The binder covers a patch on a universal stress protein from Kangiellaceae, where a largely hydrophobic stretch of loops and short helix lies beside a longer helix bearing both nonpolar and charged side chains.

Target: MGSYKQVLVALDLRKEGEAIIQKAQNILAKGGDLHLVHVAEPIEAGLWAGAPFGAVIVNTDDIEQEAIKAKTKRINDFAKKHGVADDHCHIKIGKPSREIKKYAEEQNCDVIVIGTHGQHGWELLLGSTANGVLHGAPCDVLCVQMRNPKE

Starting minibinder, 67 residues: FLEEFVKQFEKKPEAYALFFERLIDHYGYRDIFEIFPDEKIIDLMIKNFDEKNRKKLIKEYKKYKAQ

In silico complex, binder last:
């Protein structure tokens, strides 16, 4: 059924990622490759702006390493469940839309699959990541609508 | 790593409570619970967060533990 040969799924590693991956598998051509990527934003010094933070002794590299470890475990769990090869699953650090488009170009992906985020009932906004991916996209983009299960 | 955070949090509870509030804003609750799985840190956050943030933290932590 599917016609895409190199499908990139951008995940925020939440439970809803299962639906996104299944949509991606539905459009994947026989013998095609599925890639999973999550982009973590780096901790910026401006995040801690405020007088009390001068008293905080913290190595943000250590926190980022623990975050990457936790995220790596989660993306590997997704990959294992959906049969995605280990070398097609990546945690990137940077601006999400930039890193997603960069990976898609480097791997010659022919579609980027990404979820939208909307609040229930009344707000249908593209997230900043999805909007940024659409701007200057190197290939087709499939936005999967994110809905919480009613049950 | 975690032991040092507990010690520092106990010494400077207001500064570290604000630090953790900002860190939660950056990562979200689930990531923070996985980065800092030590319940002593969770207890220190509960003790030192203001009422609104404490209620949200307790709600999110209960959801996390139920999984």

All structures and outcomes here are computed predictions, not measurements. Mutations are always in the binder, and each variant is built from and compared with the current lead, the best design so far.

## Variant 1

His26 hydrogen-bonds to the backbone of target Glu41, Asp31 pairs with target Lys71 and Arg74, and Glu34 shares that arginine. Would His26 to Asp, Asp31 to Asn and Glu34 to Asn hurt binding?

Yes, they are predicted to hurt badly, leaving no reliable binding pose. Lost salt bridges and a new acid beside target Glu41 could both contribute.

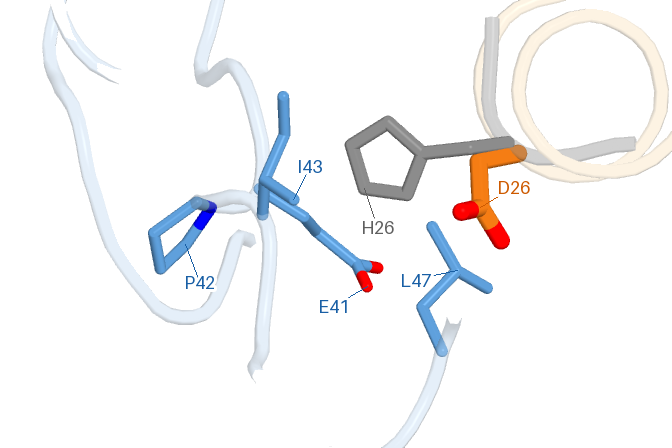
His26 to Asp, overlaid on the earlier pose near target Glu41 and Ile43, with the old side chain gray, the new orange and target residues blue. In every panel, a dashed line is a polar contact in that particular model; only those that persist from model to model count as bonds in the text.

## Variant 2

Phe5 rests on target Val58 and Ile63, Glu14 has no steady contact, and Arg30 sits near the like-charged target Arg74. Good or bad for binding: Phe5 to Ile, Glu14 to Lys and Arg30 to Gln?

Neither, by prediction, so the lead stays. Ile5 only grazes target Val58, and Gln30 brushes target Arg14 and Arg74. Reduced repulsion may offset poorer packing.

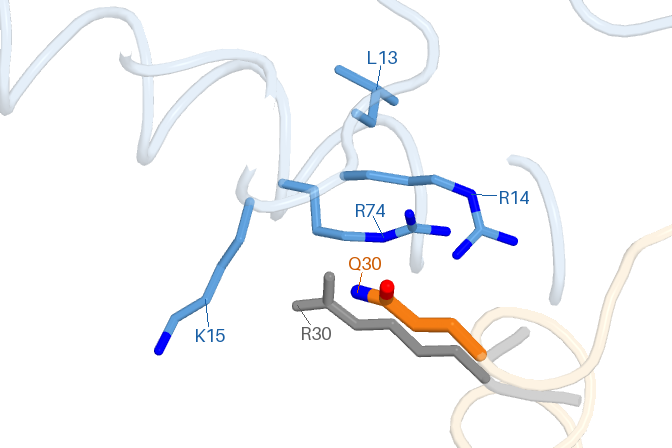
Arg30 to Gln near target Arg14 and Arg74.

## Variant 3

Phe19 nestles among target Trp48, Val56, Val58 and Ile63, while Asp31 and Glu34 form salt bridges. Are Phe19 to Leu, Asp31 to Tyr and Glu34 to Tyr likely to harm binding?

Yes, they are expected to be very harmful. No dependable pose emerges, perhaps because tyrosines cannot supply the missing negative charge.

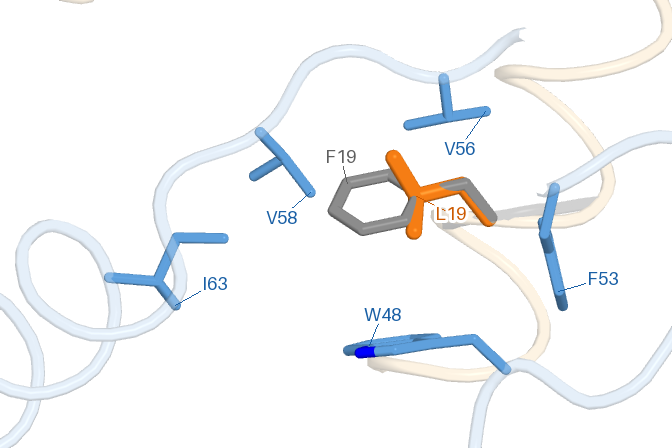
Phe19 to Leu, overlaid on the earlier pose near target Trp48 and Val58.

## Variant 4

Phe1 lies against target Asp62, Ile63 and Glu66, Tyr16 touches target Val56 and hydrogen-bonds to the Ile57 backbone, and Arg30 faces target Arg74. With Phe1 to Met, Tyr16 to Leu and Arg30 to Gln, does the variant bind less well?

No, it is predicted to bind better and becomes the current lead. Gln30 settles against target Arg74, Leu16 loses contact, and binder Leu2 largely takes over from Phe1. Relief of charge repulsion is plausible, though not isolated here.

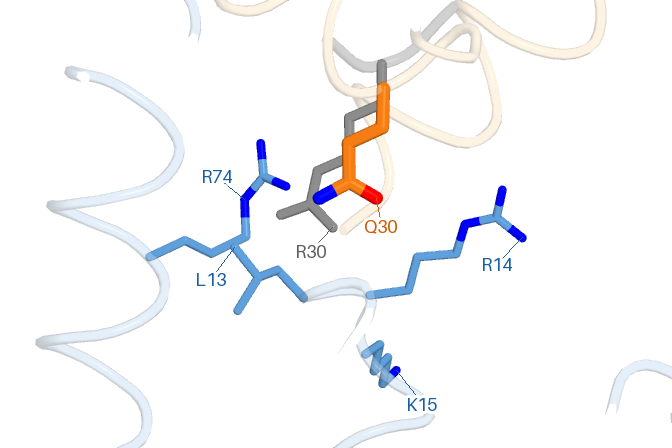
Arg30 to Gln beside target Leu13 and Arg74.

## Variant 5

Phe19 now touches target Trp48, Phe53 and Ile63, Glu34 pairs with target Arg74, and Ile35 covers target Glu66 and Ala67. Do Phe19 to Leu, Glu34 to Gln and Ile35 to Met make the binder less sticky?

Yes, less sticky in the prediction. Leu19 loses target Ile63 while Met35 reaches it. Gln34 trades the salt bridge for a hydrogen bond, possibly a weaker attraction.

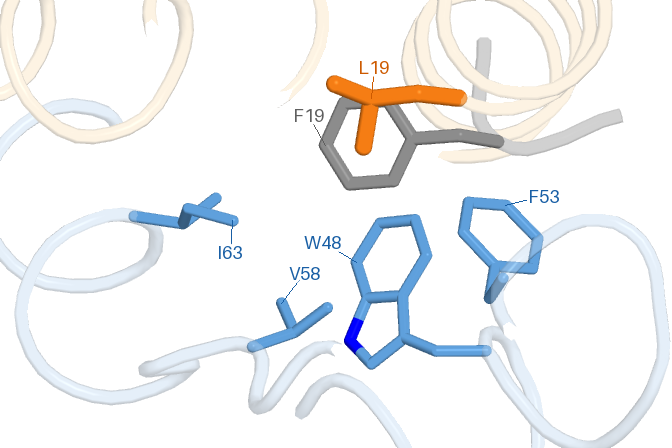
Phe19 to Leu near target Trp48, Phe53 and Ile63.

## Variant 6

Phe20, in the binder's second helix, makes no lasting target contact. Would Phe20 to His hurt binding?

Yes, it is predicted to hurt. His20 makes none either, yet contacts elsewhere slip, including binder His26 on target Leu47. The phenylalanine may support the binder's own fold.

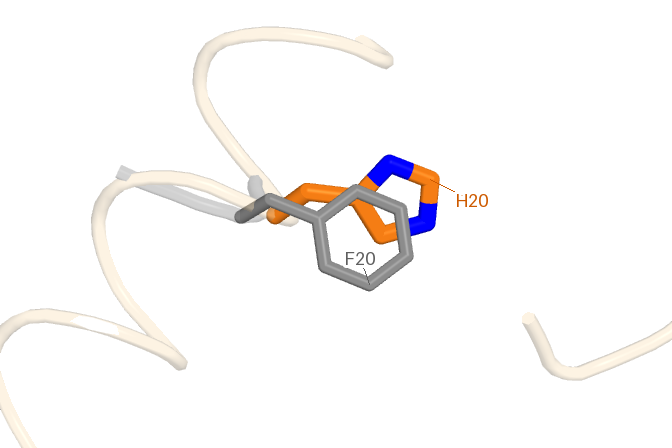
Phe20 to His, with no target residue close enough to show.

## Variant 7

Arg22 hydrogen-bonds to the backbone of target Leu47 and Ala49, while Asp31 and Glu34 supply salt bridges. Good or bad: Arg22 to Lys, Asp31 to Asn and Glu34 to Pro?

Very bad for predicted binding, with no trustworthy pose. Possible causes are the lost acids, a proline distorting the binder's third helix, and lysine's more limited hydrogen bonding.

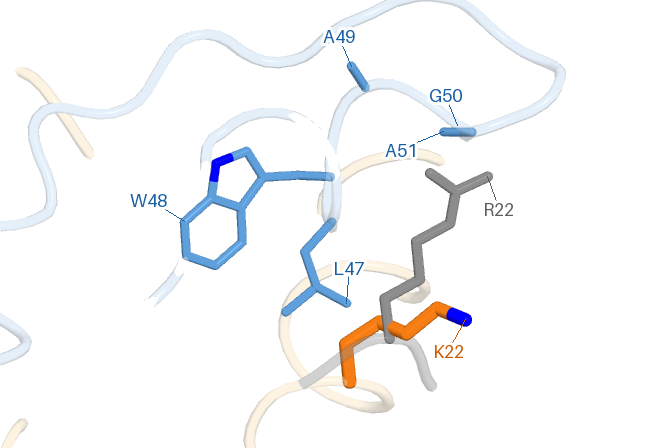
Arg22 to Lys near target Leu47, Trp48 and Ala49.

## Variant 8

Phe5 touches target Val58, Phe9 meets target Phe53 and Val56, and Tyr27 sits among target Ile43, Ile63 and Ala67. Are Phe5 to Tyr, Phe9 to Leu and Tyr27 to Asp likely to be harmful?

Yes, modelled binding suffers greatly, and the binder's placement becomes uncertain. Burying aspartate's charge on a nonpolar patch is a reasonable suspect.

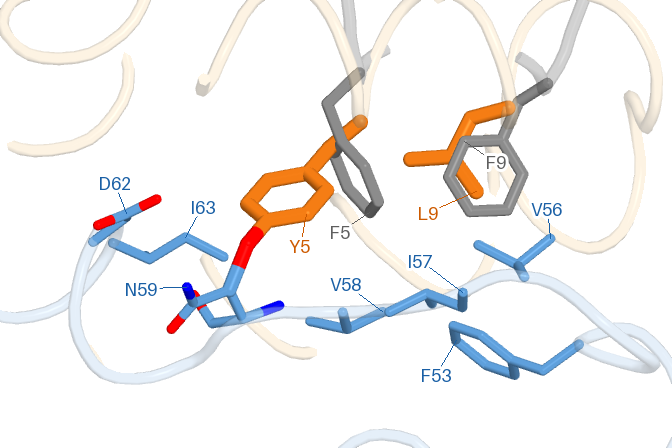
Phe5 to Tyr and Phe9 to Leu near target Phe53, Val56 and Val58.

## Variant 9

Leu18 leans on target Ala51 and Pro52, Tyr27 covers its nonpolar patch, and Glu34 pairs with target Arg74. With Leu18 to Pro, Tyr27 to Trp and Glu34 to Lys, does the variant bind less well?

Yes, far less well by prediction, without a settled pose. Proline may break the helix, tryptophan may crowd the patch, and lysine may repel the arginine.

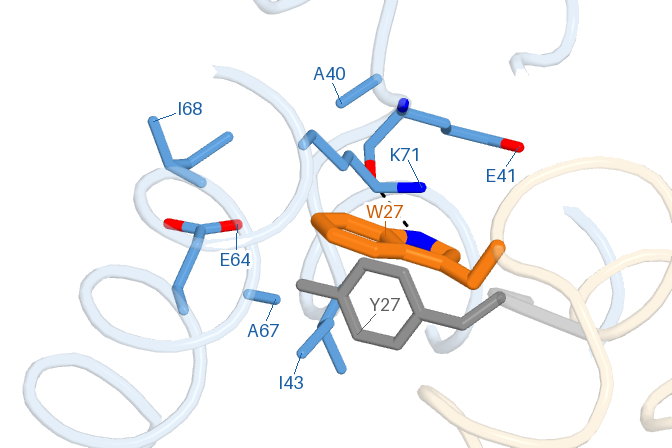
Tyr27 to Trp near target Ile43 and Ala67.

## Variant 10

Leu18 contacts the target's loop, Leu23 meets target Trp48 and Ile63, and His26 lies against target Glu41, Ile43 and Leu47. Do Leu18 to Tyr, Leu23 to Arg and His26 to Ile make the binder less sticky?

Yes, it is computed to be far less sticky, with no clear docking position. Arginine brings charge into a greasy site and isoleucine lacks histidine's hydrogen bonding, so either could be responsible.

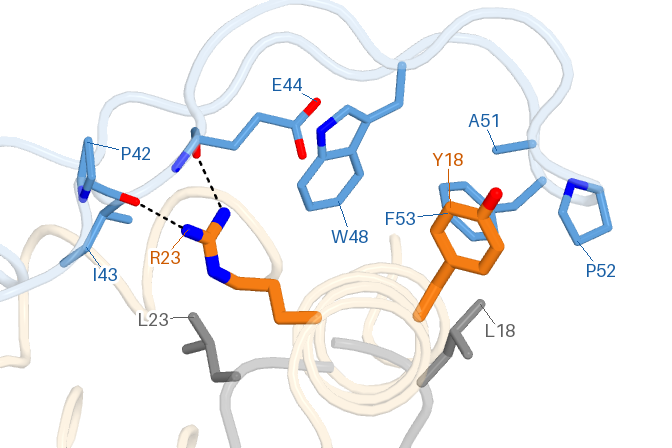
Leu18 to Tyr and Leu23 to Arg near target Trp48 and Pro52.

## Variant 11

Phe5, in the binder's first helix, rests on target Val58. Would Phe5 to Tyr alone hurt binding?

No real effect is predicted, and the lead stays. Tyr5 skims target Val58, Asn59 and Ile63. Binder Gln8 and Lys12 gain loop contacts as binder Leu2 leaves the target helix, apparently an even trade. This points to variant 8's other mutations as its problem.

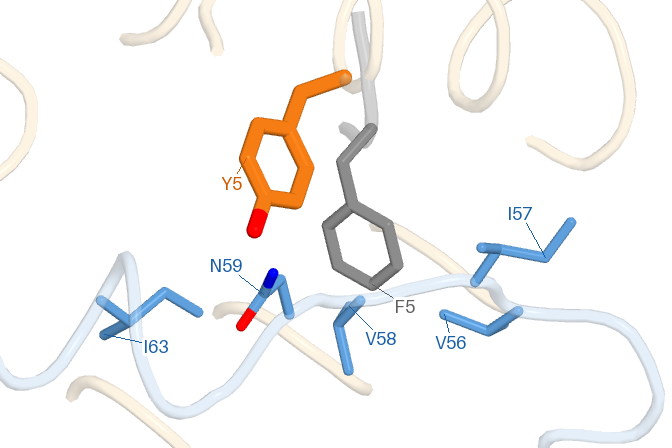
Phe5 to Tyr near target Val58, Asn59 and Ile63.

## Variant 12

Ala15 touches target Phe53, Gln30 lies along target Arg74, and Asp31 pairs with target Lys71 and Arg74. Good or bad: Ala15 to Ile, Gln30 to Gly and Asp31 to Tyr?

Very bad for expected binding, and no convincing complex forms. Added bulk, a helix-loosening glycine and the missing acid could each matter.

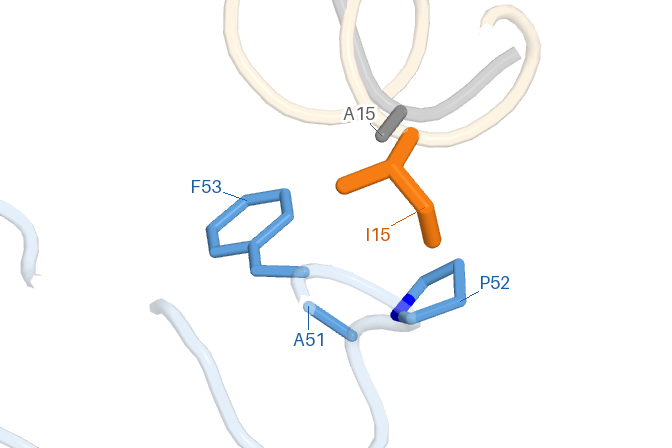
Ala15 to Ile, overlaid on the earlier pose near target Pro52 and Phe53.

## Variant 13

Ile35, in the binder's third helix, presses against target Glu66 and Ala67. Is Ile35 to Lys likely to be harmful?

Yes, this mutation alone is predicted to be very harmful, leaving the pose unresolved. Despite the nearby glutamate, the site seems to need nonpolar packing more than an opposite charge.

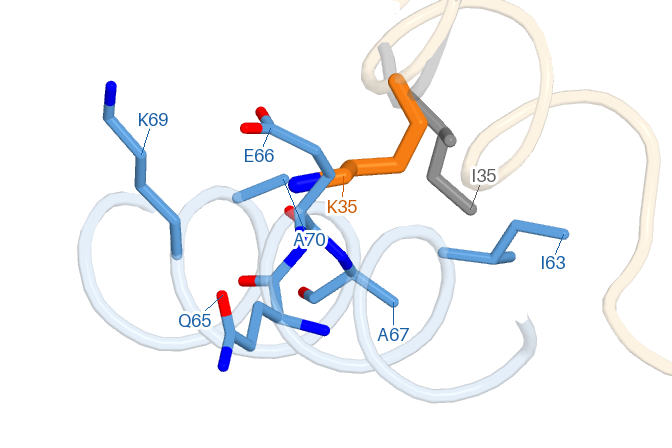
Ile35 to Lys, overlaid on the earlier pose near target Glu66 and Ala67.

## Variant 14

Phe19 sits against target Trp48, Phe53 and Ile63. Does the Phe19 to Trp variant bind less well than the current lead?

No, about as well in the prediction, so it is not kept. Trp19 reaches target Trp48, Val56, Val58 and Ile63, suggesting room for a larger ring but no net reward.

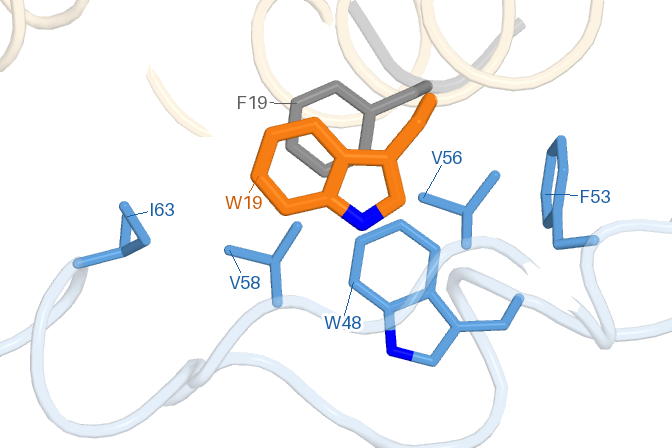
Phe19 to Trp among target Trp48, Val56, Val58 and Ile63.

## Variant 15

Phe19 offers that same hydrophobic cluster a nonpolar ring. Does Phe19 to Asn make the binder less sticky?

No, it is modelled as about equally sticky, and the lead stays. Asn19 still touches target Trp48 and hydrogen-bonds to the backbone of target Ala55, Ile57 and Val58, which may compensate for the lost ring.

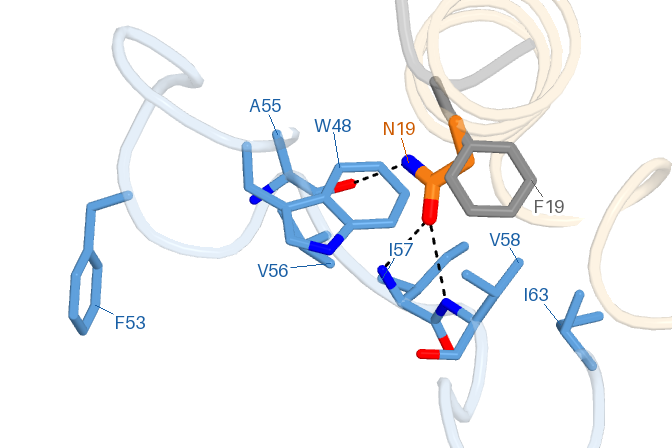
Phe19 to Asn near target Ala55, Ile57 and Val58.

## Variant 16

Glu34 forms a salt bridge with target Arg74. Would Glu34 to Asp hurt binding?

No, it is actually predicted to help, and this becomes the current lead. Asp34 keeps the bridge and adds contact with target Ala70. The shorter acid probably fits more snugly, with less flexibility to lose.

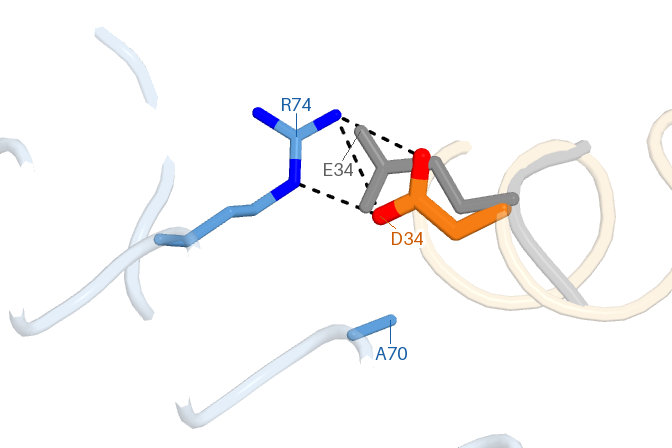
Glu34 to Asp beside target Ala70 and Arg74.

## Variant 17

Leu16 and the loop residue Pro37 lack steady target contacts, while Phe19 touches target Trp48, Phe53, Val58 and Ile63. Good or bad: Leu16 to Tyr, Phe19 to Val and Pro37 to Thr?

Good for predicted binding, so all are kept. Tyr16 regains target Val56, Val19 holds target Trp48 and Val58, and Thr37 makes no steady contact. Binder Met1, Phe5 and Phe36 close around target Ile63, perhaps using room left by the smaller valine, though no mutation is isolated.

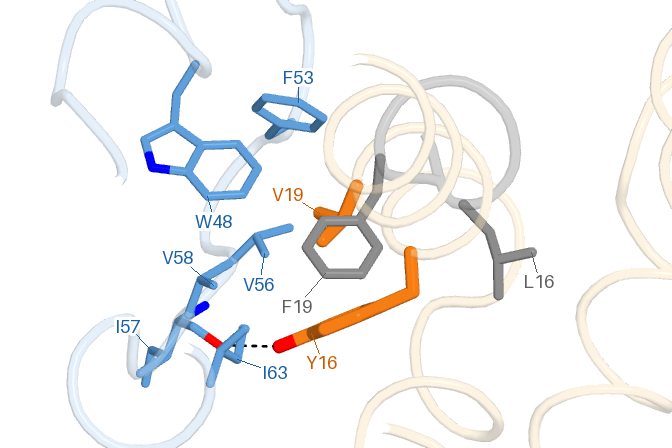
Phe19 to Val and Leu16 to Tyr near target Trp48, Val56 and Val58.

## What does this target want from a binder?

Variant 17 is the best design, with a confidently modelled interface and far better predicted binding than the start. It carries Phe1 to Met, Phe19 to Val, Arg30 to Gln, Glu34 to Asp and Pro37 to Thr.

Final sequence: MLEEFVKQFEKKPEAYALVFERLIDHYGYQDIFDIFTDEKIIDLMIKNFDEKNRKKLIKEYKKYKAQ

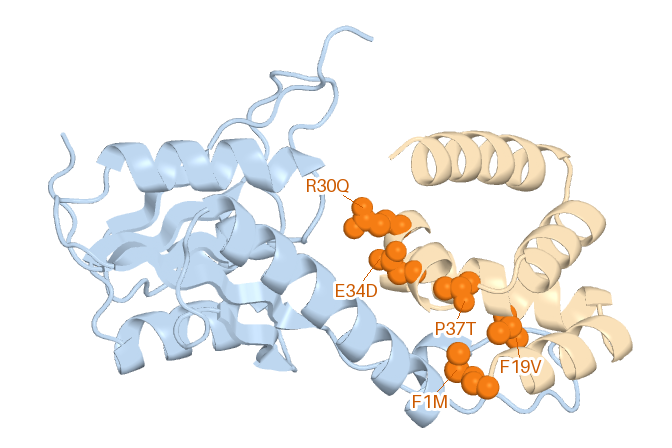
The final complex, target pale blue and binder pale orange, with side chains that differ from the start as orange spheres.

The predictions favor nonpolar cover over target Ile43, Trp48, Ile63 and Ala67, centred on binder Leu23, Tyr27 and Ile35, with binder Arg22 and His26 hydrogen-bonding to the target's backbone. Facing target Lys71 and Arg74, they favor acids at binder positions 31 and 34, preferably aspartate at 34, and probably a neutral residue at 30. Much of this rests on grouped mutations. Binder position 19 accepts large, small or polar side chains, and position 5 tolerates tyrosine.

They disfavor charges in the nonpolar patch, most clearly lysine at 35, along with removing the acids and possibly placing prolines in helices. They also favor keeping binder Phe20, even without a steady target contact.